Interviewer: The target is thiamine biosynthesis protein ThiS from Marinomonas piezotolerans.

Target sequence: MIRKLLQDHYSKPFSKEHAMQLSVNDELIQSEHNLLGDLIETVVPREQRVAVAVNQQIVPRSQWSKHVLKDNDRIDIFESIAGG

Starting binder: MSKEKSLIKANKAFKKLRKSFPKREMRFIIANNRRPGGSGSGSSSEFARAFRRFLRLLDRLFKNLEELEKEEKKALKKKAKKKKKKKKKKKKQ

Structure prediction before any mutation:
């Protein structure tokens, strides 16, 4: 029973987290996160306002915590630059 | 304006932003405080036009997103008020 659970978790979730390749602003990264919100917290300062699109479709901030990333997703992040 | 219309406008603004701005100049703007001496190596008028265009498209995108967020908050408050009203009506029945 425990071996079955470990096999399912280690073979699939770790493979997804370690093997998940994403394109962020045209740069390839390896992501341990499968949720868009978690990725954004990692790469963007908390106080920075950003616009995020996945596969050329805007994902509203209200949906970041629910958006599940897929391998090879193309993510574009645009920062609100005060230097305007 | 509805949430769906605001999202459609944001998507249109994003597509214009991504197509209209070269990747190289987008990197420069994102790292705007990284270049000492400013943009001394490139054409200042050509860069200035691209930079202003990028800023206009970026501003439009964020304005559409702000409107979307406002509409989402309004819709949530309206739903909460409707649920409270329905509960009171059912209790009185």
């Amino acid at each position: 029973m425990i071996r079955k659970l470990l096999q399912d978790h280690y073979s699939k979730p770790f493979s997804k987290e370690h093997a998940m390749q994403l394109s962020v602003n045209d740069e390839l990264i390896q992501s341990e996160h499968n949720l868009l919100g978690d990725l954004i917290e990692t790469v963007v300062p908390r106080e920075q306002r950003v616009a995020v699109a996945v596969n050329q479709q805007i994902v509203p901030r209200s949906q970041w915590s629910k958006h599940v990333l897929k391998d090879n997703d193309r993510i574009d992040i645009f920062e609100s630059i005060a230097g305007g | 304006m509805s949430k769906e219309k605001s999202l459609i406008k944001a998507n249109k603004a994003f597509k214009k932003l991504r197509k209209s701005f070269p990747k190289r100049e987008m990197r420069f703007i994102i790292a705007n405080n990284r270049r000492p001496g400013g943009s001394g190596s490139g054409s200042s008028s050509e860069f200035a036009r691209a930079f202003r265009r990028f800023l206009r498209l970026l501003d439009r995108l964020f304005k559409n997103l702000e409107e979307l967020e406002k509409e989402e908050k309004k819709a949530l408050k309206k739903k909460a008020k409707k649920k409270k009203k329905k509960k009171k009506k059912k209790k009185k029945q």

Designer: All structures and outcomes here are computed, with nothing measured.

Interviewer: The first trial gives the binder p.Lys23Phe. True or false: it is predicted to bind about as well as the starting design?

Designer: True. Lys23 forms a salt bridge with the target's Asp26, while phenylalanine finds no lasting partner. That bridge seems dispensable, but nothing is gained, so the start remains the working design.

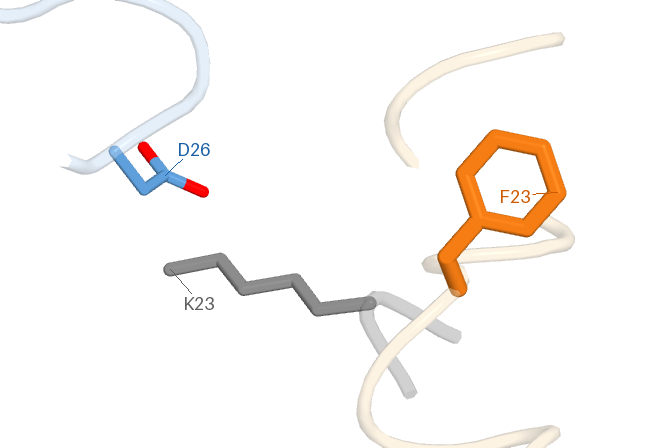
The binder's p.Lys23Phe near target Asp26, with the old side chain gray, the new one orange and target residues blue. In every panel, a dashed line is a polar contact in that particular model; the description keeps to bonds found in a majority of the models.

Interviewer: Describe the predicted effect of p.Lys15Ile with p.Leu61Tyr.

Designer: Collapse. No reliable bound arrangement emerges. Lys15 only grazes the target's Gln56, whereas Leu61 rests against its Ala51. Tyrosine may be too bulky there, though either swap could be responsible.

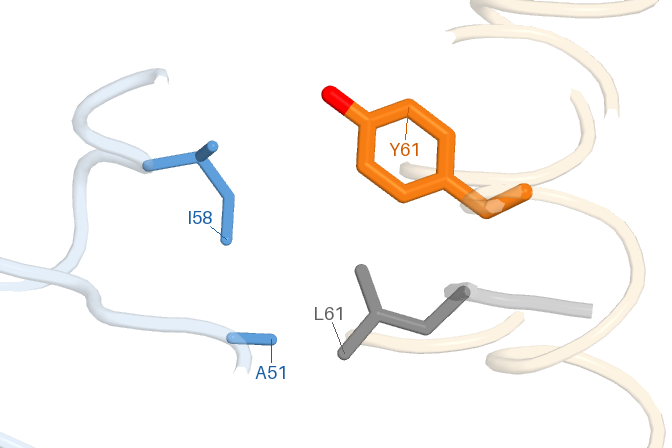
The p.Leu61Tyr swap, overlaid on the earlier pose, beside target Ala51 and Ile58.

Interviewer: With p.Phe14Arg, would you expect a stronger or weaker binder?

Designer: Much weaker, with no dependable placement on the target. Phe14, on the binder's first helix, lies against the target's Ala53, Gln56, Ile58, Asp76 and Phe78. A charged side chain probably cannot replace a ring on this largely nonpolar patch, even with an aspartate nearby.

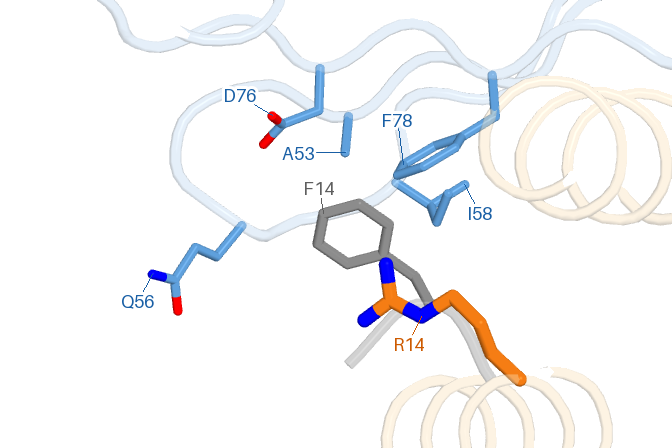
The p.Phe14Arg swap, overlaid on the earlier pose, among target Ala53, Gln56, Ile58, Asp76 and Phe78.

Interviewer: How would predicted binding shift with p.Met26Phe and p.Leu65Thr?

Designer: It would weaken sharply, leaving no convincing complex. Met26 has no stable contact here, while Leu65, on the third helix, meets the target's Ala51. Shorter, more polar threonine may cover that spot poorly, but the phenylalanine could also interfere.

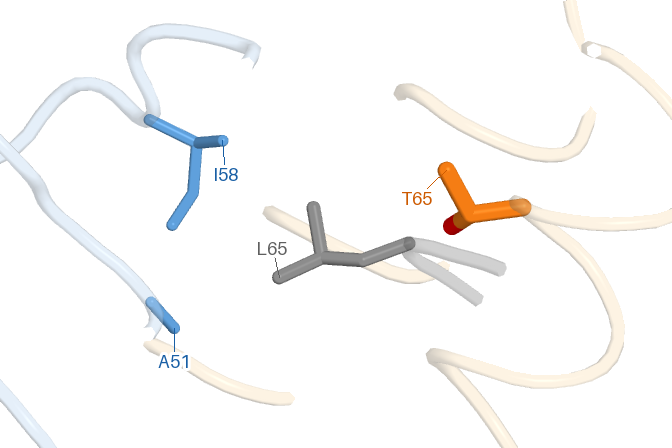
The p.Leu65Thr swap, overlaid on the earlier pose, near target Ala51 and Ile58.

Interviewer: Take p.Asn33Tyr with p.Asp59Arg. True or false: predicted binding stays about the same?

Designer: False; it improves, and this becomes the working design. Neither position holds a steady contact before or after. Elsewhere, Lys23 gains contact with the target's Asn25, and Ala10 eases away from its Ile58. These shifts don't clearly explain the gain, and neither swap can take sole credit.

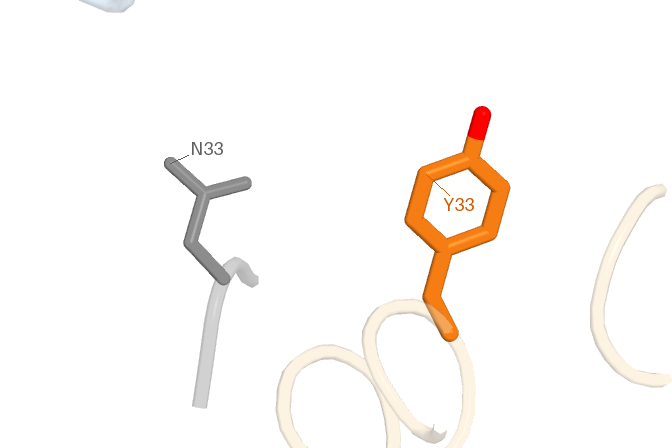
The p.Asn33Tyr swap, with the old binder overlaid on the new pose and no target residue close enough to draw.

Interviewer: A verdict on the predicted effect of p.Ile8Arg?

Designer: Negligible. Neither isoleucine nor arginine engages the target from this spot on the first helix, which probably explains the tolerance. The working design keeps Ile8.

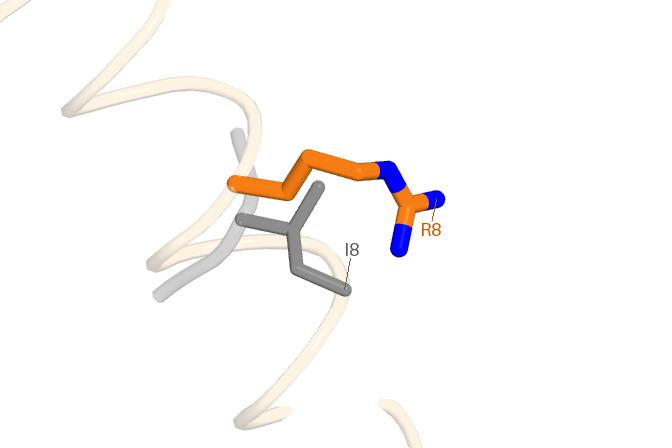
The p.Ile8Arg swap, with no target residue close enough to draw.

Interviewer: Is a binder with p.Lys23Met and p.Phe62Met predicted to be stronger or weaker?

Designer: Weaker. Met23 keeps lysine's contacts with the target's Asn25, Asp26 and Phe78, but loses hydrogen bonds to its Asn25 and Ile77 backbone. Met62 still reaches the target's Arg49, Val50, Ala51 and Ser80, but misses Glu79. Met26 also leaves the target's Phe78. A flexible chain may fill the Phe62 site less well than a ring, though the swaps aren't separated.

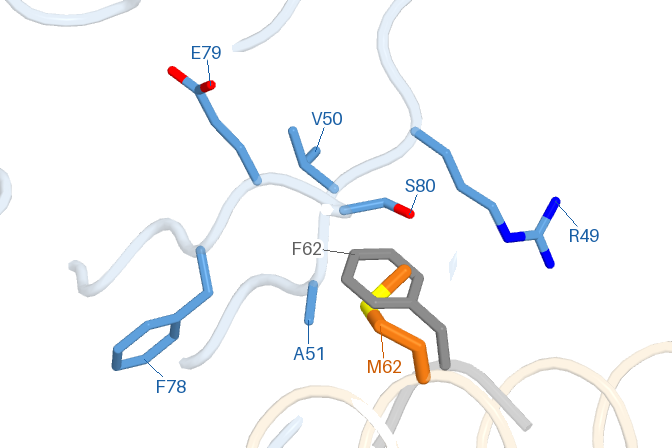
The p.Phe62Met swap among target Arg49, Val50, Ala51, Phe78, Glu79 and Ser80.

Interviewer: What happens to modelled binding with p.Ala10Ile and p.Phe54Ala?

Designer: It weakens. Ile10 presses on the target's Ile58, which alanine only brushes, but the binder's Leu7 and Asn11 lose their packing there. Ala54 gives up a light touch on the target's Ile81, and Lys23 loses packing against its Asn25. The larger residue at 10 may displace its neighbours, although removing the ring could matter too.

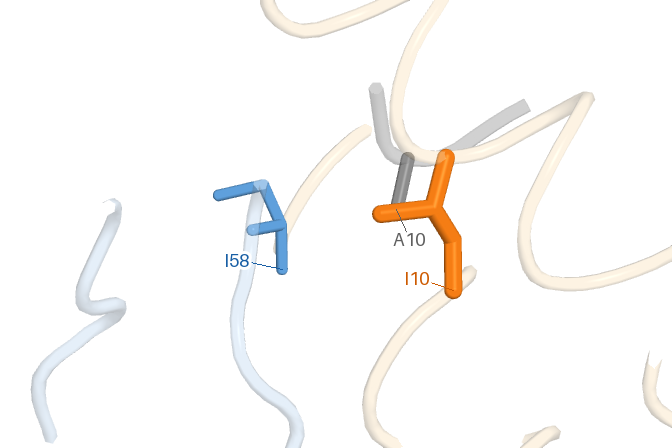
The p.Ala10Ile swap beside target Ile58.

Interviewer: True or false: p.Leu55Tyr with p.Glu72Ala leaves predicted binding roughly unchanged?

Designer: False; it is far worse, with no credible binding position. Leu55 sits against the target's Ile81, and Glu72 hydrogen-bonds to its Ser62. Alanine's side chain cannot make that bond, and tyrosine may crowd Ile81. Either could contribute.

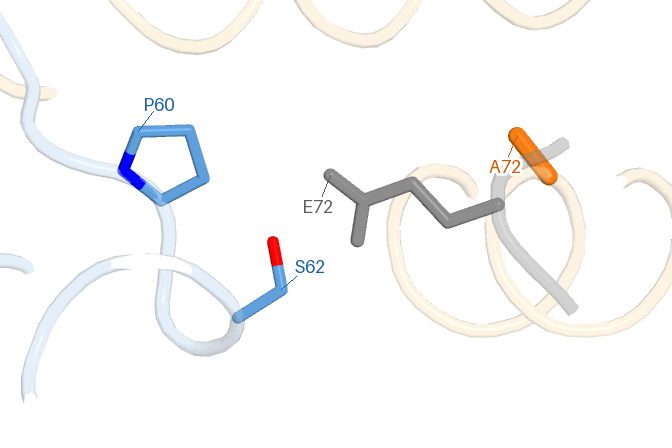
The p.Glu72Ala swap, overlaid on the earlier pose, near target Pro60 and Ser62.

Interviewer: Sum up the prediction for p.Arg18Leu with p.Phe62Tyr.

Designer: Plunge. The binder has no trustworthy placement. Arg18 forms salt bridges with the target's Asp26 and Asp76, which leucine cannot do. Tyrosine adds a hydroxyl where Phe62 nestles against the target's Val50 and Ala51, perhaps without room or a partner for it. The blame can't be divided.

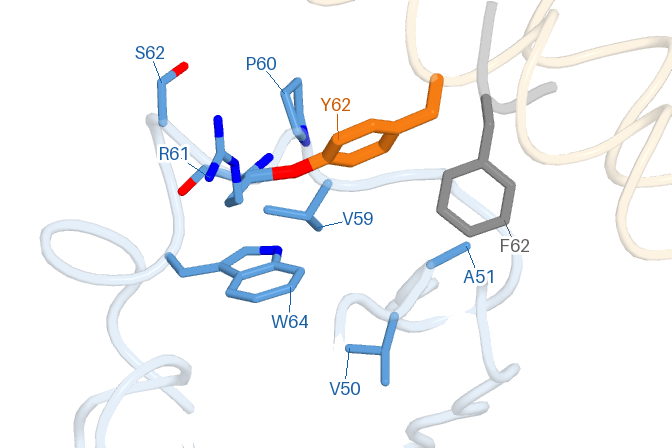
The p.Phe62Tyr swap with target Val50, Ala51, Val59, Pro60, Arg61, Ser62 and Trp64.

Interviewer: Would p.Glu66Tyr with p.Glu72Phe make a stronger or weaker binder in the predictions?

Designer: Far weaker, with no well-defined complex. Glu66 just reaches the target's Arg49, and Glu72 bonds to its Ser62. Putting rings in place of both acids removes that bonding group and some negative charge, which plausibly suits this polar edge badly.

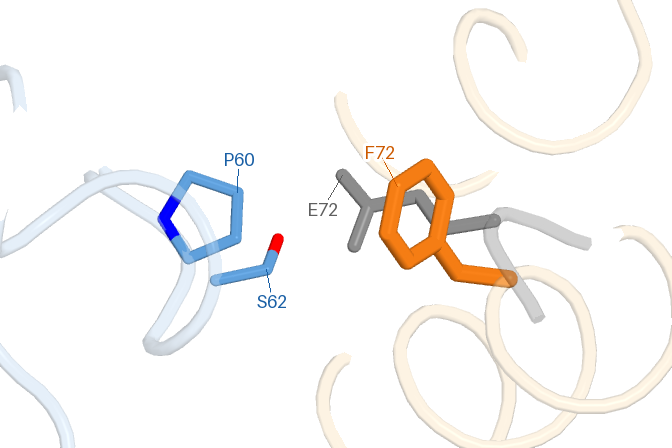
The p.Glu72Phe swap near target Pro60 and Ser62.

Interviewer: How is binding expected to shift with p.Lys23Met and p.Leu58Asn?

Designer: It strengthens, and both swaps enter the working design. Leu58 lies against the target's Phe78 and Ile81. Asn58 keeps the Ile81 contact and hydrogen-bonds to the target's backbone at Glu79 and Ile81. Met23 gives up lysine's hydrogen bonds but touches the target's Asn25, Asp26, Asp76 and Phe78. Since Met23 also appears in the weaker variant with Met62, asparagine's backbone bonds are an attractive explanation, though it is never tried alone.

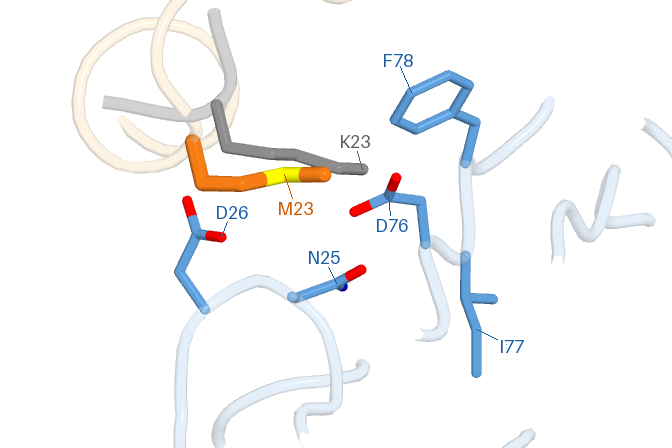
The p.Lys23Met swap among target Asn25, Asp26, Asp76, Ile77 and Phe78.

Interviewer: True or false: p.Glu72Lys and the working design are predicted to bind about equally?

Designer: False; the variant is worse. Lysine still hydrogen-bonds to the target's Ser62, but the binder's Glu69 loses its salt bridge with the target's Arg49. So the Ser62 bond alone seems insufficient. Negative charge may matter here, which would also fit the variants carrying alanine or phenylalanine at 72.

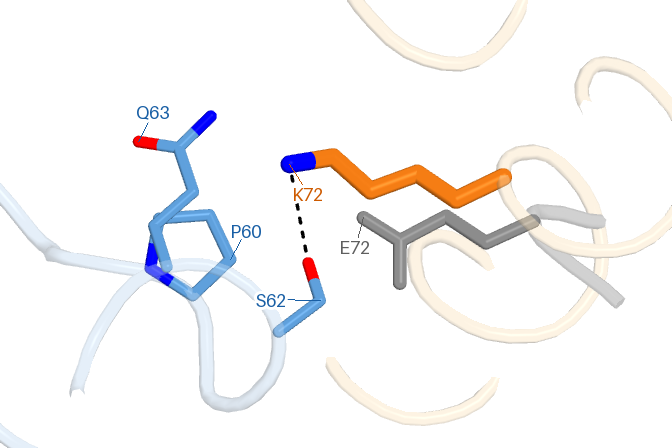
The p.Glu72Lys swap near target Pro60, Ser62 and Gln63.

Interviewer: What is the computed effect of p.Arg59Asn?

Designer: Negligible. In the current working design, Arg59 touches the target's terminal Gly84 and hydrogen-bonds to its backbone. Asparagine merely skims the target's Ile81. That bond to the chain's end apparently adds little, but Arg59 stays.

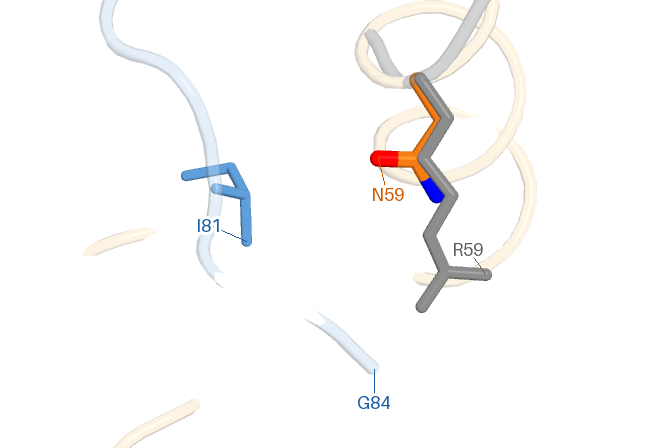
The p.Arg59Asn swap near target Ile81 and Gly84.

Interviewer: Stronger or weaker, by prediction, with p.Ala10Lys and p.Leu68Gly?

Designer: Much weaker, and no reliable pose is found. Lysine brings length and charge to a small position beside the target's Ile58. Glycine removes the side chain that leans on its Pro60 and may loosen the binder's third helix. Both are plausible causes.

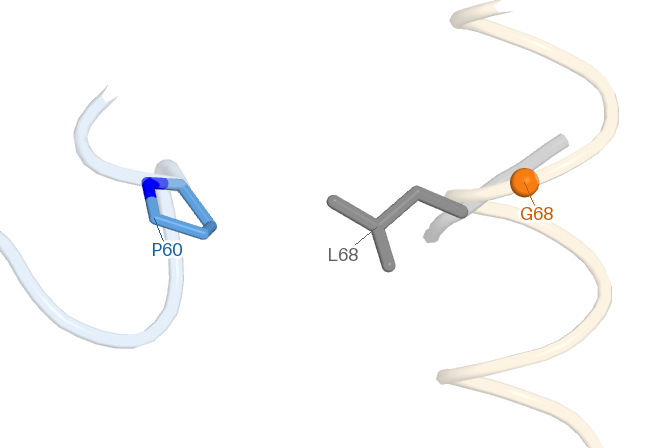
The p.Leu68Gly swap, overlaid on the earlier pose, beside target Pro60.

Interviewer: Where does predicted binding go with p.Leu17Arg?

Designer: Steeply down, without a convincing bound position. Leu17 sits a helical turn from Phe14 and contacts the target's Phe78. As at 14, arginine probably puts a charge where nonpolar packing is needed.

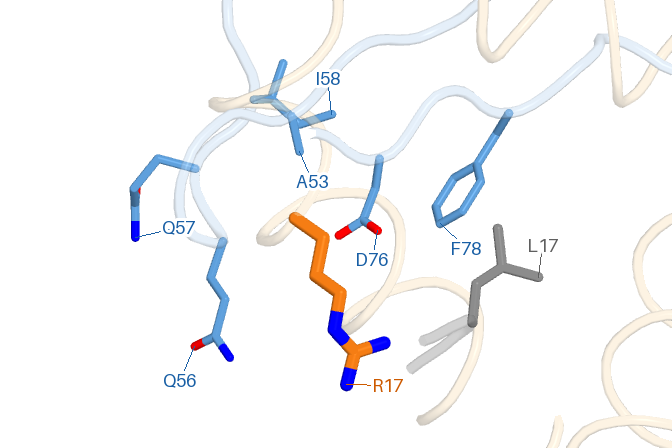
The p.Leu17Arg swap, overlaid on the earlier pose, near target Ala53, Ile58, Asp76 and Phe78.

Interviewer: True or false: p.Phe14Val with p.Glu72Phe makes little difference to predicted binding?

Designer: False; it is far worse, with no dependable complex. Valine is nonpolar but probably too small to span the target's Ala53, Ile58 and Phe78 as Phe14 does. Phe72 also gives up the bond to its Ser62, so this doesn't isolate the need for size at 14.

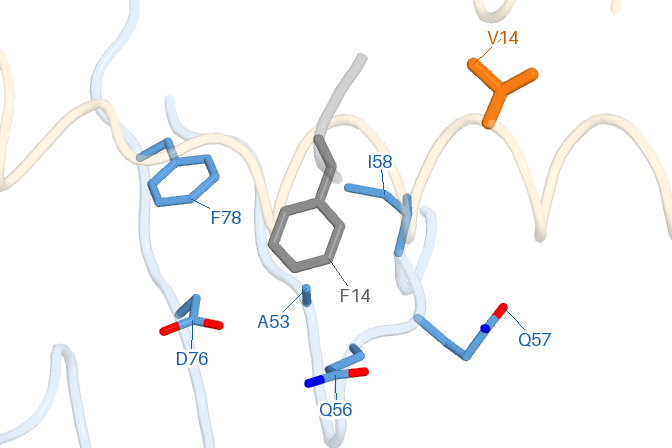
The p.Phe14Val swap, overlaid on the earlier pose, near target Ala53, Gln56, Ile58, Asp76 and Phe78.

Interviewer: Give me a word for the prediction on p.Ala10Phe with p.Arg34Trp.

Designer: Slump, a large one. Phe10 reaches the target's Ala51 and Ile58, and Glu72 gains contact with its Pro60. But Phe14 loses the target's Ile58, and Leu61 loses its Ala51. Position 34 stays clear of the target either way. The new ring seems to displace established contacts, though an indirect effect of tryptophan remains possible.

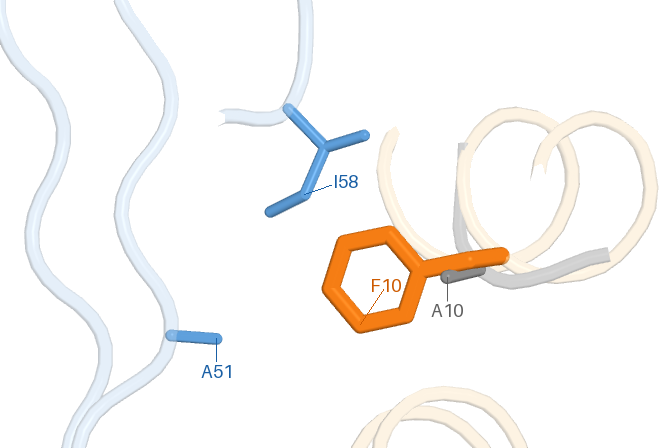
The p.Ala10Phe swap beside target Ala51 and Ile58.

Interviewer: Would p.Met26Gln give a stronger or weaker binder, as modelled?

Designer: Stronger, and it joins the working design. Met26, on the second helix, rests on the target's Phe78, which glutamine scarcely reaches. Met23 also loses touch with the target's Asp76. The contacts don't explain this gain.

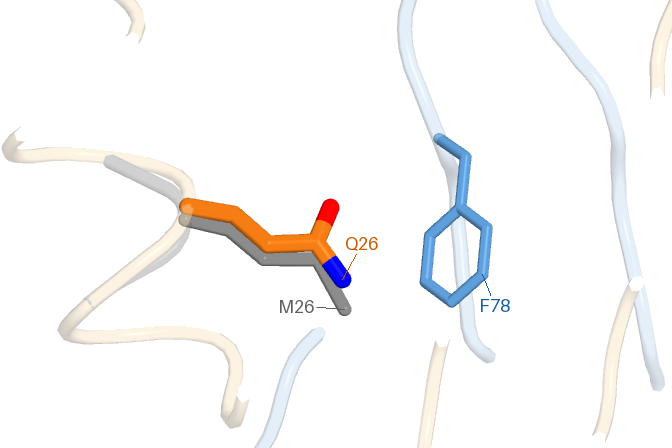
The p.Met26Gln swap beside target Phe78.

Interviewer: Which design comes out best overall?

Designer: That one, which is predicted to bind far better than the start, with a confidently modelled interface. It carries p.Lys23Met, p.Met26Gln, p.Asn33Tyr, p.Leu58Asn and p.Asp59Arg.

Final binder: MSKEKSLIKANKAFKKLRKSFPMREQRFIIANYRRPGGSGSGSSSEFARAFRRFLRLNRRLFKNLEELEKEEKKALKKKAKKKKKKKKKKKKQ

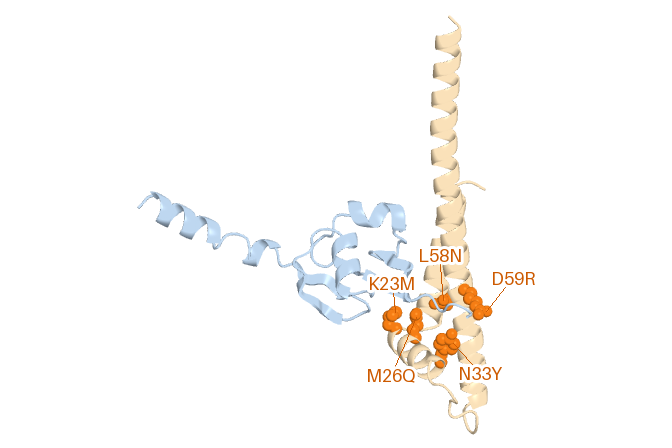
The whole final complex, with the target pale blue, the binder pale orange and side chains that differ from the start as orange spheres.

Interviewer: What does this target want from a binder?

Designer: The predictions favor nonpolar cover over the target's Ala51, Ala53, Ile58 and Phe78. The binder's Phe14 and Leu17 have the clearest support, joined by Leu7, Leu61, Phe62 and Leu65. At the margins, Leu68 meets the target's Pro60, Met23 meets its Asn25 and Phe78, and Ile30, Tyr33, Phe54 and Leu55 gather around its Ile81.

They also favor well-placed polar groups. The binder's Asn11 and Asn58 bond to the target's backbone, Arg18 pairs with its Asp26 and Asp76, Glu69 with its Arg49, and Glu72 bonds to its Ser62. Glutamine is preferred to methionine at binder position 26, while 8 and 59 tolerate the changes tried.

In the binder, the predictions argue against arginine at 14 or 17 and lysine at 72. Less certainly, because the swaps come in pairs, they favor keeping Ala10 small, Phe14 large, and Arg18, Leu55, Leu61, Phe62, Leu65 and Leu68 as they are.